Designing a nanobody against the amidase AmpD

The surface this nanobody covers on AmpD, a 1,6-anhydro-N-acetylmuramyl-L-alanine amidase, has a mixed character. Hydrophobic side chains from a short helix and its neighboring loop lie alongside exposed backbone and a positively charged loop.

Target sequence: MTTPNINNGWLPQAQHRESPHADERPDANDISVLVVHGISLPAGEFGGPYIDDLFMGTLDTSAHPDFAVLEGLRVSAHCLIRRDGELIQYVPFHRRAWHAGRSHYCGRRRCNDFTIGIELEGTDHQPYTNEQYQRLAEVARQLIEYYPGLTRRRIVGHEHIAPVRKTDPGPAFDWQRFHQLLSKKV

Starting nanobody: QVQLQESGGGLVQPGGSLRLSCAASGRLSGTYHSSWFRQAPGKEREFVAVALGSTGKTFYADSVQGRFTVSRDDAKNTVYLQMNSLKPEDTAVYYCAIFLLDGPGSYYDYWGQGTQVTVSA

In silico complex, binder last:
């Protein structure tokens, strides 16, 4: 099997939509944690344009009643994995995406500085899809191979780095299943 | 860590008024939005009003539009809900919530303990 290279911080198999919601990492050589998120926009709805619009900085907050609270929100993830396994990348991995918020990991604060954020389209209560688990495992293996600071033990949920404030990817995300898929390589 | 405490609830006759306050303790910095929600017995929590920290704009649920007014005093880290022309249907526990502009998603970051409002004849 040919493992695709990461090319200047980009996954070759992803659809690339470079986001303005990014900046320089303080240390581009310190990429050492993968943070798994869950998102649906509007809440509980899948397949629409609004997650992409949010991460691209183009969301019309008048487009839906639930979006008023998103006014002024400047966020992005490195990648989004939709329900069917479609992979979109918004930020090259050597740059900082804006996904963690107030957070900590192993005594370090400001987790955006040293982490990669991947969003799975989903909710805390509906199962994530087989396609999403497969795609996430594929991307995680590429990241572990490419970034020496990132290991299988350094993959956590948003809920783990911001436990008081965040719940995603939530109880619907099967961590045991994900880690089993991650260990199925040759 | 931020803690929110609501006050100003109570028993009131239909057509009456109450003013709820929600004071934040702890450190709040940067831009944030302040909202009110309510939950009647046996019902899901529902949105009431929001005051945006970014623009100062306010938005209301249809059921309270024209009767309730949300406002903020940022110097005191306090949000208010002025409730006029109260109806029995407004009976609920009222919660304040804060939305930080620092991460993806639509979940509120901090919630208050709630204050009871009872509107009965």
């Amino acid at each position: 099997m040919t493992t695709p290279n990461i090319n200047n911080g980009w996954l070759p198999q992803a659809q690339h939509r470079e986001s303005p919601h990014a900046d320089e990492r303080p240390d581009a050589n310190d990429i050492s944690v993968l943070v798994v998120h869950g998102i649906s926009l509007p809440a509980g709805e899948f397949g629409g344009p609004y997650i992409d619009d949010l991460f691209m900085g183009t969301l019309d907050t008048s487009a839906h009643p639930d979006f008023a609270v998103l006014e002024g929100l400047r966020v992005s993830a490195h990648c989004l994995i939709r329900r069917d396994g479609e992979l979109i990348q918004y930020v090259p991995f050597h740059r900082r995406a804006w996904h963690a918020g107030r957070s900590h990991y192993c005594g370090r604060r400001r987790c955006n500085d040293f982490t990669i954020g991947i969003e799975l389209e989903g909710t805390d209560h509906q199962p994530y899809t087989n396609e999403q688990y497969q795609r996430l495992a594929e991307v995680a293996r590429q990241l572990i191979e490419y970034y020496p600071g990132l290991t299988r033990r350094r993959i956590v949920g948003h809920e783990h780095i911001a436990p008081v404030r965040k719940t995603d990817p939530g109880p619907a995300f099967d961590w045991q299943r994900f880690h089993q898929l991650l260990s199925k390589k040759v | 860590q931020v803690q929110l405490q609501e006050s100003g609830g109570g028993l009131v006759q239909p057509g009456g008024s109450l003013r709820l306050s929600c004071a934040a303790s702890g450190r709040l910095s940067g831009t944030y939005h302040s909202s009110w929600f309510r939950q009647a017995p046996g019902k899901e929590r529902e949105f009431v009003a929001v005051a945006l920290g970014s623009t100062g704009k306010t938005f209301y649920a249809d059921s309270v539009q024209g009767r309730f007014t949300v406002s903020r005093d940022d110097a005191k880290n306090t949000v208010y809900l002025q409730m006029n022309s109260l109806k029995p249907e407004d009976t609920a526990v009222y919660y304040c919530a804060i939305f930080l502009l620092d991460g993806p998603g639509s979940y509120y970051d901090y919630w208050g303990q709630g204050t009871q409002v009872t509107v009965s004849a």

Residues are numbered sequentially along each chain, without an antibody numbering scheme. Every structure here, and every verdict on whether binding rises, falls or holds, comes from computation rather than measurement.

1. Substituting binder leucine 52 to asparagine lowers predicted affinity. In the starting design, this CDR2 leucine rests against the target's Glu71. The variant cannot be placed reliably, so its contacts are unknown, but a polar amide may be a poor replacement for that nonpolar packing.

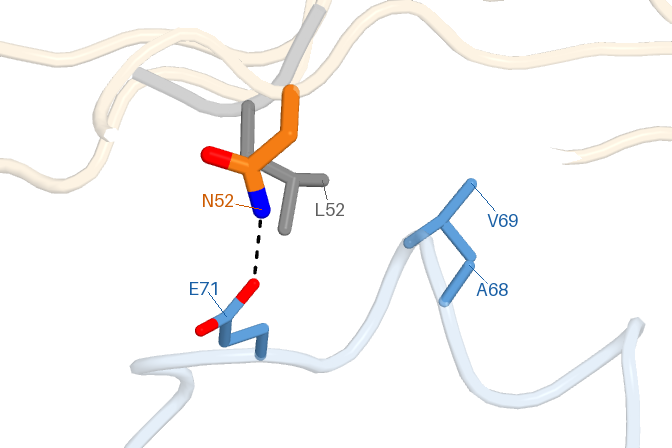
Leucine 52 to asparagine near target Ala68, Val69 and Glu71, with the old side chain gray, the new one orange and target residues blue. Throughout, dashed lines are the polar contacts of just the one model drawn; the text counts only contacts that most of the models share.

2. With leucine 52 to phenylalanine, computed binding goes down, and the binding geometry is again uncertain. Phenylalanine is hydrophobic, so that property alone seems insufficient beside target Glu71. The two substitutions together suggest that leucine's size and shape matter, and it stays.

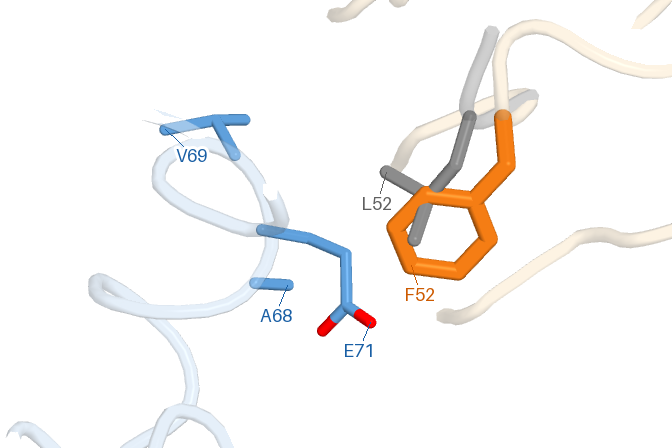
Leucine 52 to phenylalanine, with target Ala68, Val69 and Glu71.

3. Threonine 55 to histidine, also in CDR2, is predicted to be neutral. The threonine packs against target Glu71, whereas the histidine makes no lasting contact with AmpD. That packing appears dispensable, but with nothing gained, the starting design remains the best so far.

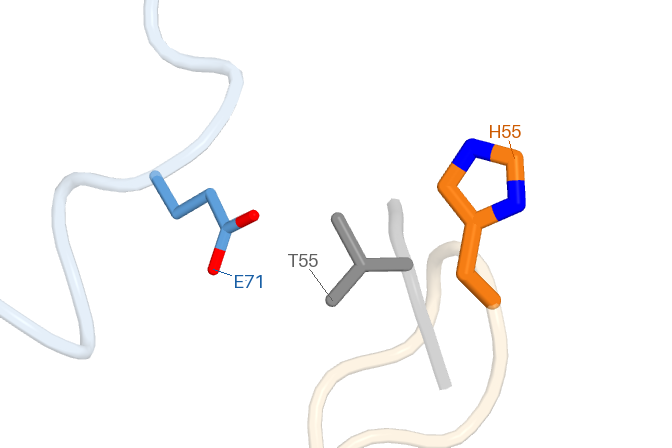
Threonine 55 to histidine, with target Glu71.

4. This design combines leucine 101 to tyrosine with proline 104 to glycine in CDR3, and is predicted to destabilize the complex. The leucine originally lies against target Gly72 and Leu73, and the proline against target Phe55, Val75 and His99. No dependable model of the new interface emerges. Added bulk or a looser loop could be responsible, and the pair cannot tell us which.

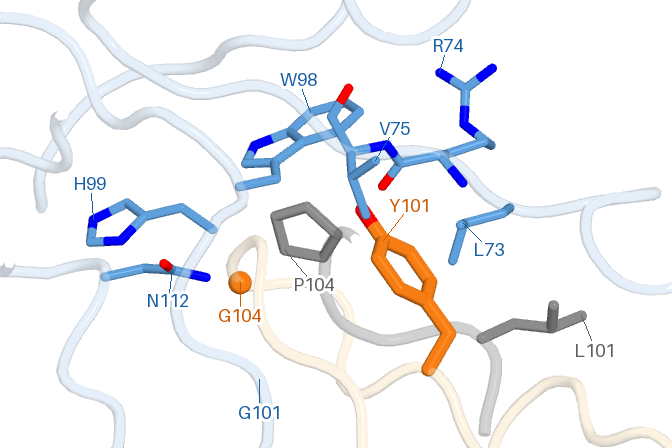
Leucine 101 to tyrosine and proline 104 to glycine, laid onto the earlier pose, with target Leu73, Val75, His99 and nearby residues.

5. For serine 54 to asparagine in CDR2, predicted affinity is higher. The serine only grazes target Glu71, and the longer asparagine grazes both Glu71 and Gly72. An amide could suit this loop's exposed backbone, though such light contacts do not really explain the gain. This becomes the best design so far, and Asn54 is carried forward.

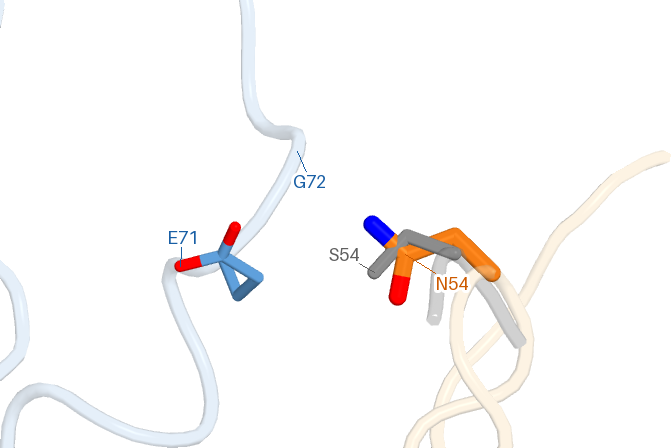
Serine 54 to asparagine, with target Glu71 and Gly72.

6. Computed binding goes down with leucine 100 to valine in CDR3. The leucine packs on target Arg165, which the shorter valine hardly reaches. Binder Asp109 also stops packing on that arginine, and binder His33 loses its hydrogen bond to the target's Glu71 backbone, while Asn54 gains one. Position 100 probably needs leucine's reach.

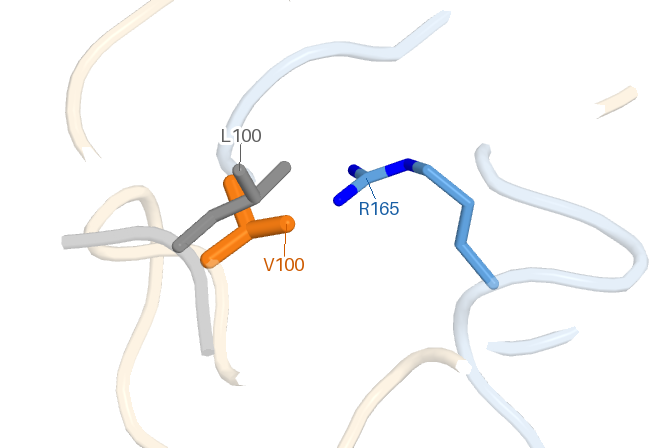
Leucine 100 to valine, with target Arg165.

7. Histidine 33 to tyrosine together with phenylalanine 59 to methionine is predicted to be strongly deleterious. The CDR1 histidine packs on target Val69 and hydrogen bonds to the backbone of Val69 and Glu71, while the CDR2 phenylalanine covers target Ala68. The variant has no trustworthy placement. Tyrosine would struggle to reproduce those bonds, but neither substitution is tested alone.

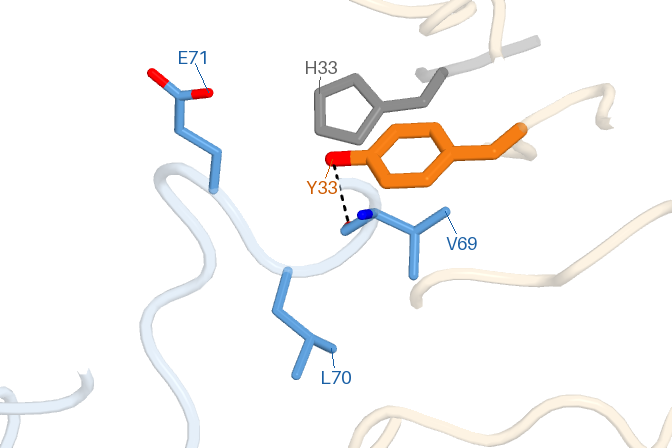
Histidine 33 to tyrosine, with target Val69, Leu70 and Glu71.

8. Predicted affinity is much lower for serine 35 to phenylalanine in CDR1. The serine sits at the very edge of contact with target Val69. The new complex is too uncertain to inspect, but there may be no room for a ring here.

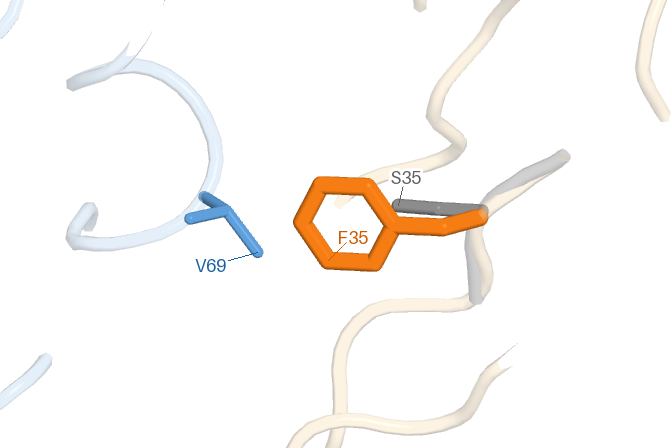
Serine 35 to phenylalanine, laid onto the earlier pose, with target Val69.

9. Proline 104 to tyrosine is predicted to destabilize the complex greatly. Proline fits against target Phe55, Val75 and His99, whereas the tyrosine design finds no convincing orientation. Its long, rigid side chain may be more than this space accepts.

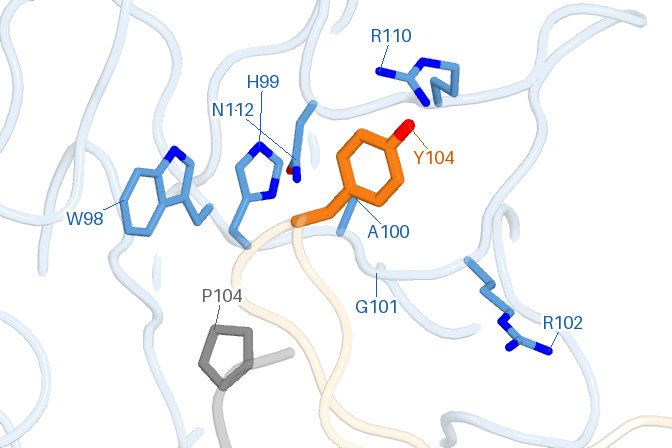
Proline 104 to tyrosine, laid onto the earlier pose, with target Trp98 through Arg102, Arg110 and Asn112.

10. With serine 35 to aspartate, computed binding drops sharply. No reliable structure shows what replaces serine's light touch on target Val69, but burying a charge beside a valine would be costly. Given the phenylalanine result too, this position seems to prefer something small and uncharged.

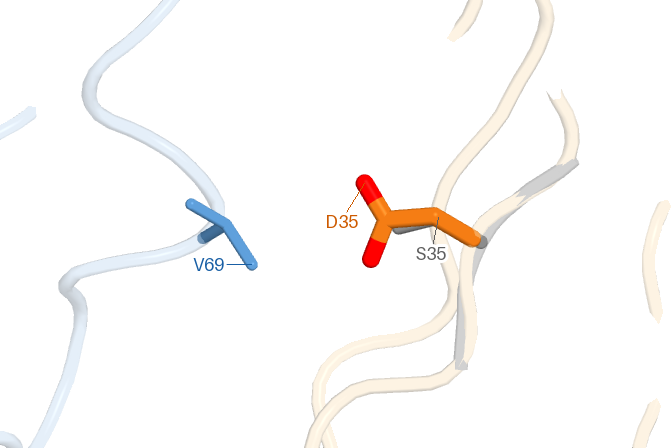
Serine 35 to aspartate, laid onto the earlier pose, with target Val69.

11. Proline 104 to isoleucine leaves predicted affinity about the same. Isoleucine keeps the proline's partners and also reaches target Ile39, Ser76, Ala77 and Glu119. Its backbone hydrogen bonds with that of target His99 as well. The extra contacts bring no net benefit, perhaps because the loop loses proline's rigidity, and the substitution is not kept.

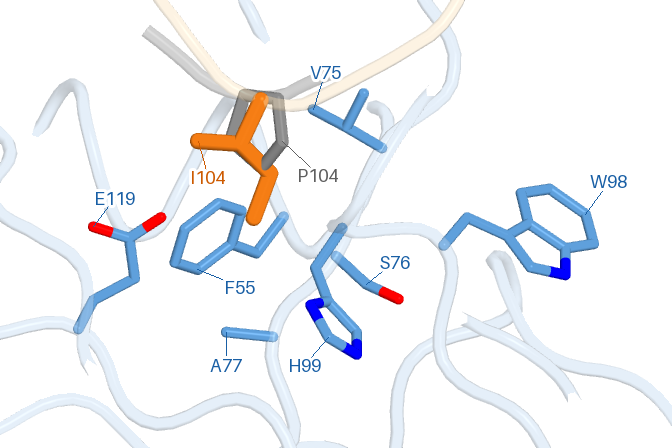
Proline 104 to isoleucine, with target Phe55, Val75, Ser76, Ala77, Trp98, His99 and Glu119.

12. For tyrosine 107 to arginine in CDR3, predicted affinity is much higher. The tyrosine only brushes target Thr123 and Asp124, while the arginine packs on target Thr167. Binder Leu101 meanwhile loses contact with target Gly72. A positive charge plausibly suits the neighborhood of target Asp124 and Asp168, although this model shows no salt bridge from it. Arg107 joins Asn54 in the best design so far.

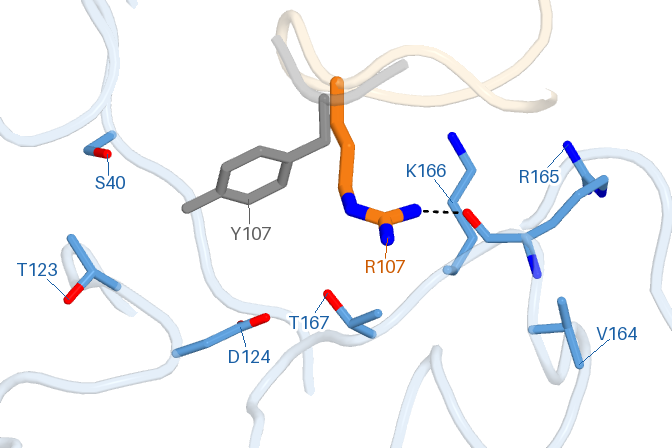
Tyrosine 107 to arginine, with target Ser40, Thr123, Asp124 and Val164 through Thr167.

13. Leucine 101 to phenylalanine is predicted to be highly deleterious. The ring extends leucine's contact with target Leu73 to Glu71 and Gly72, and binder Asn54 and Lys57 gain a hydrogen bond and a salt bridge, respectively, with Glu71. However, binder His33 loses its bond to the Glu71 backbone, Leu52 comes off Glu71, and Phe99 comes off Leu73. The ring seems to disturb its neighbors, which may also apply to the earlier tyrosine here.

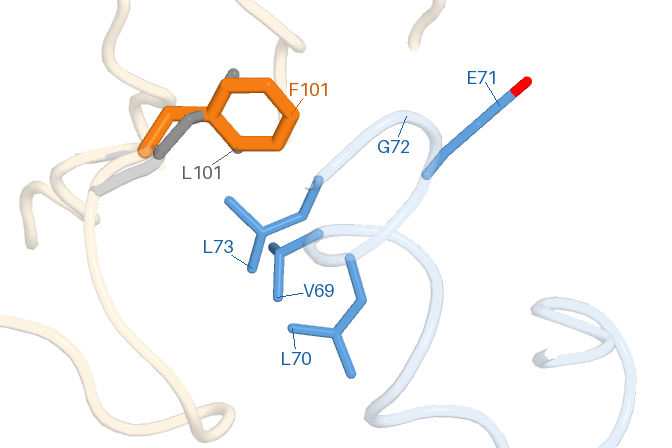
Leucine 101 to phenylalanine, with target Val69 through Leu73.

14. Computed binding goes down steeply with tyrosine 108 to asparagine in CDR3. The tyrosine packs on target Val69, but asparagine holds no steady contact, and the nanobody shifts. Binder Phe99 leaves target Leu70, and binder Asp102 loses its hydrogen bonds to the target backbone at Gly101 and Arg102. New packing of binder Val50 on target Val69 and binder Pro104 on target Trp98 does not compensate. The ring probably helps position the whole loop.

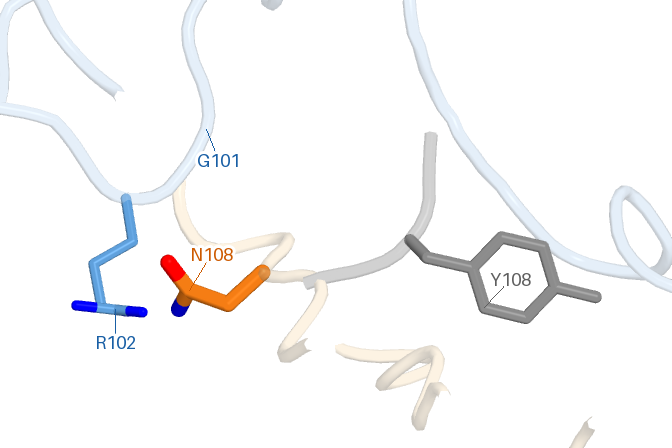
Tyrosine 108 to asparagine, with the old binder laid onto the new pose and target Gly101 and Arg102 shown.

15. Proline 104 to serine combined with serine 106 to proline is predicted to be beneficial. Position 104 trades packing on target Phe55, Val75, His99 and Glu119 for hydrogen bonds to target Arg165 and Lys166. Position 106, previously skimming target Leu41, Ala43 and Leu70, now packs on target Ile39, Leu41 and Leu54. Binder Val50 and Leu101 gain contact with target Val69 and Gly72, respectively, and Arg107 bonds to the target's Gly38 backbone. Binder Asp102 loses its backbone bond to target Gly101. The loop apparently matches polar and nonpolar partners better, though the credit belongs to the pair. Both substitutions are kept.

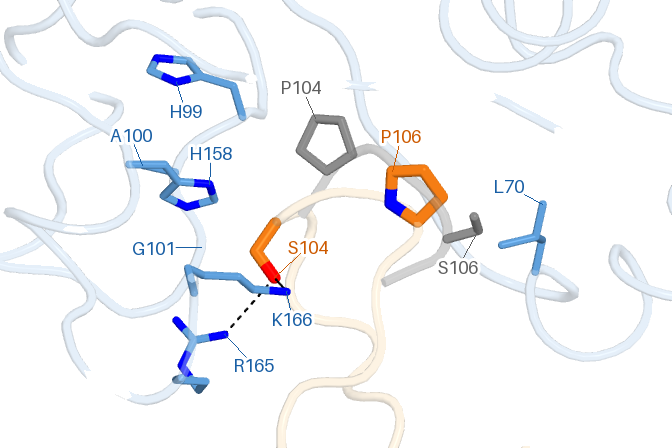
Proline 104 to serine and serine 106 to proline, with the old binder laid onto the new pose and target Leu70, His99 through Gly101, His158, Arg165 and Lys166 shown.

The best design overall carries Asn54, Ser104, Pro106 and Arg107. Its interface is modelled with confidence, and its predicted affinity is far higher than at the start.

Final nanobody: QVQLQESGGGLVQPGGSLRLSCAASGRLSGTYHSSWFRQAPGKEREFVAVALGNTGKTFYADSVQGRFTVSRDDAKNTVYLQMNSLKPEDTAVYYCAIFLLDGSGPRYDYWGQGTQVTVSA

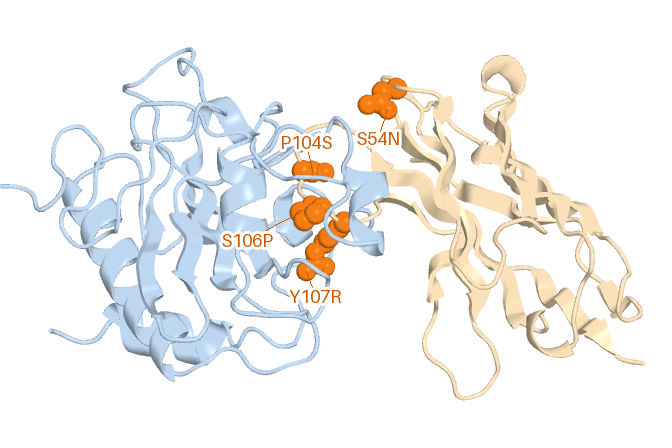
The final complex, with the target pale blue, the binder pale orange and the side chains that differ from the start as orange spheres.

So what does AmpD want? Over the target's Ala68 to Leu73 stretch, the predictions favor closely fitted hydrophobic cover from binder Val50, Leu52, Phe59, Phe99, Leu101 and Tyr108, with His33 bonding to the backbone and asparagine at 54 on the rim. Around target Arg165 and Lys166, they favor acidic partners, binder Asp102 and Asp109, supported by packing from Leu100 and Tyr110.

They also favor serine at binder position 104 paired with proline at 106, and especially arginine at 107, which in the final model forms a salt bridge with target Asp124 and hydrogen bonds with Gly38, Lys166 and Thr167. They disfavor aromatic rings at binder positions 35, 52, 101 and 104, aspartate at 35, asparagine at 52 or 108, and a shorter side chain at 100. Extra contacts alone are a poor guide, especially when they displace existing ones.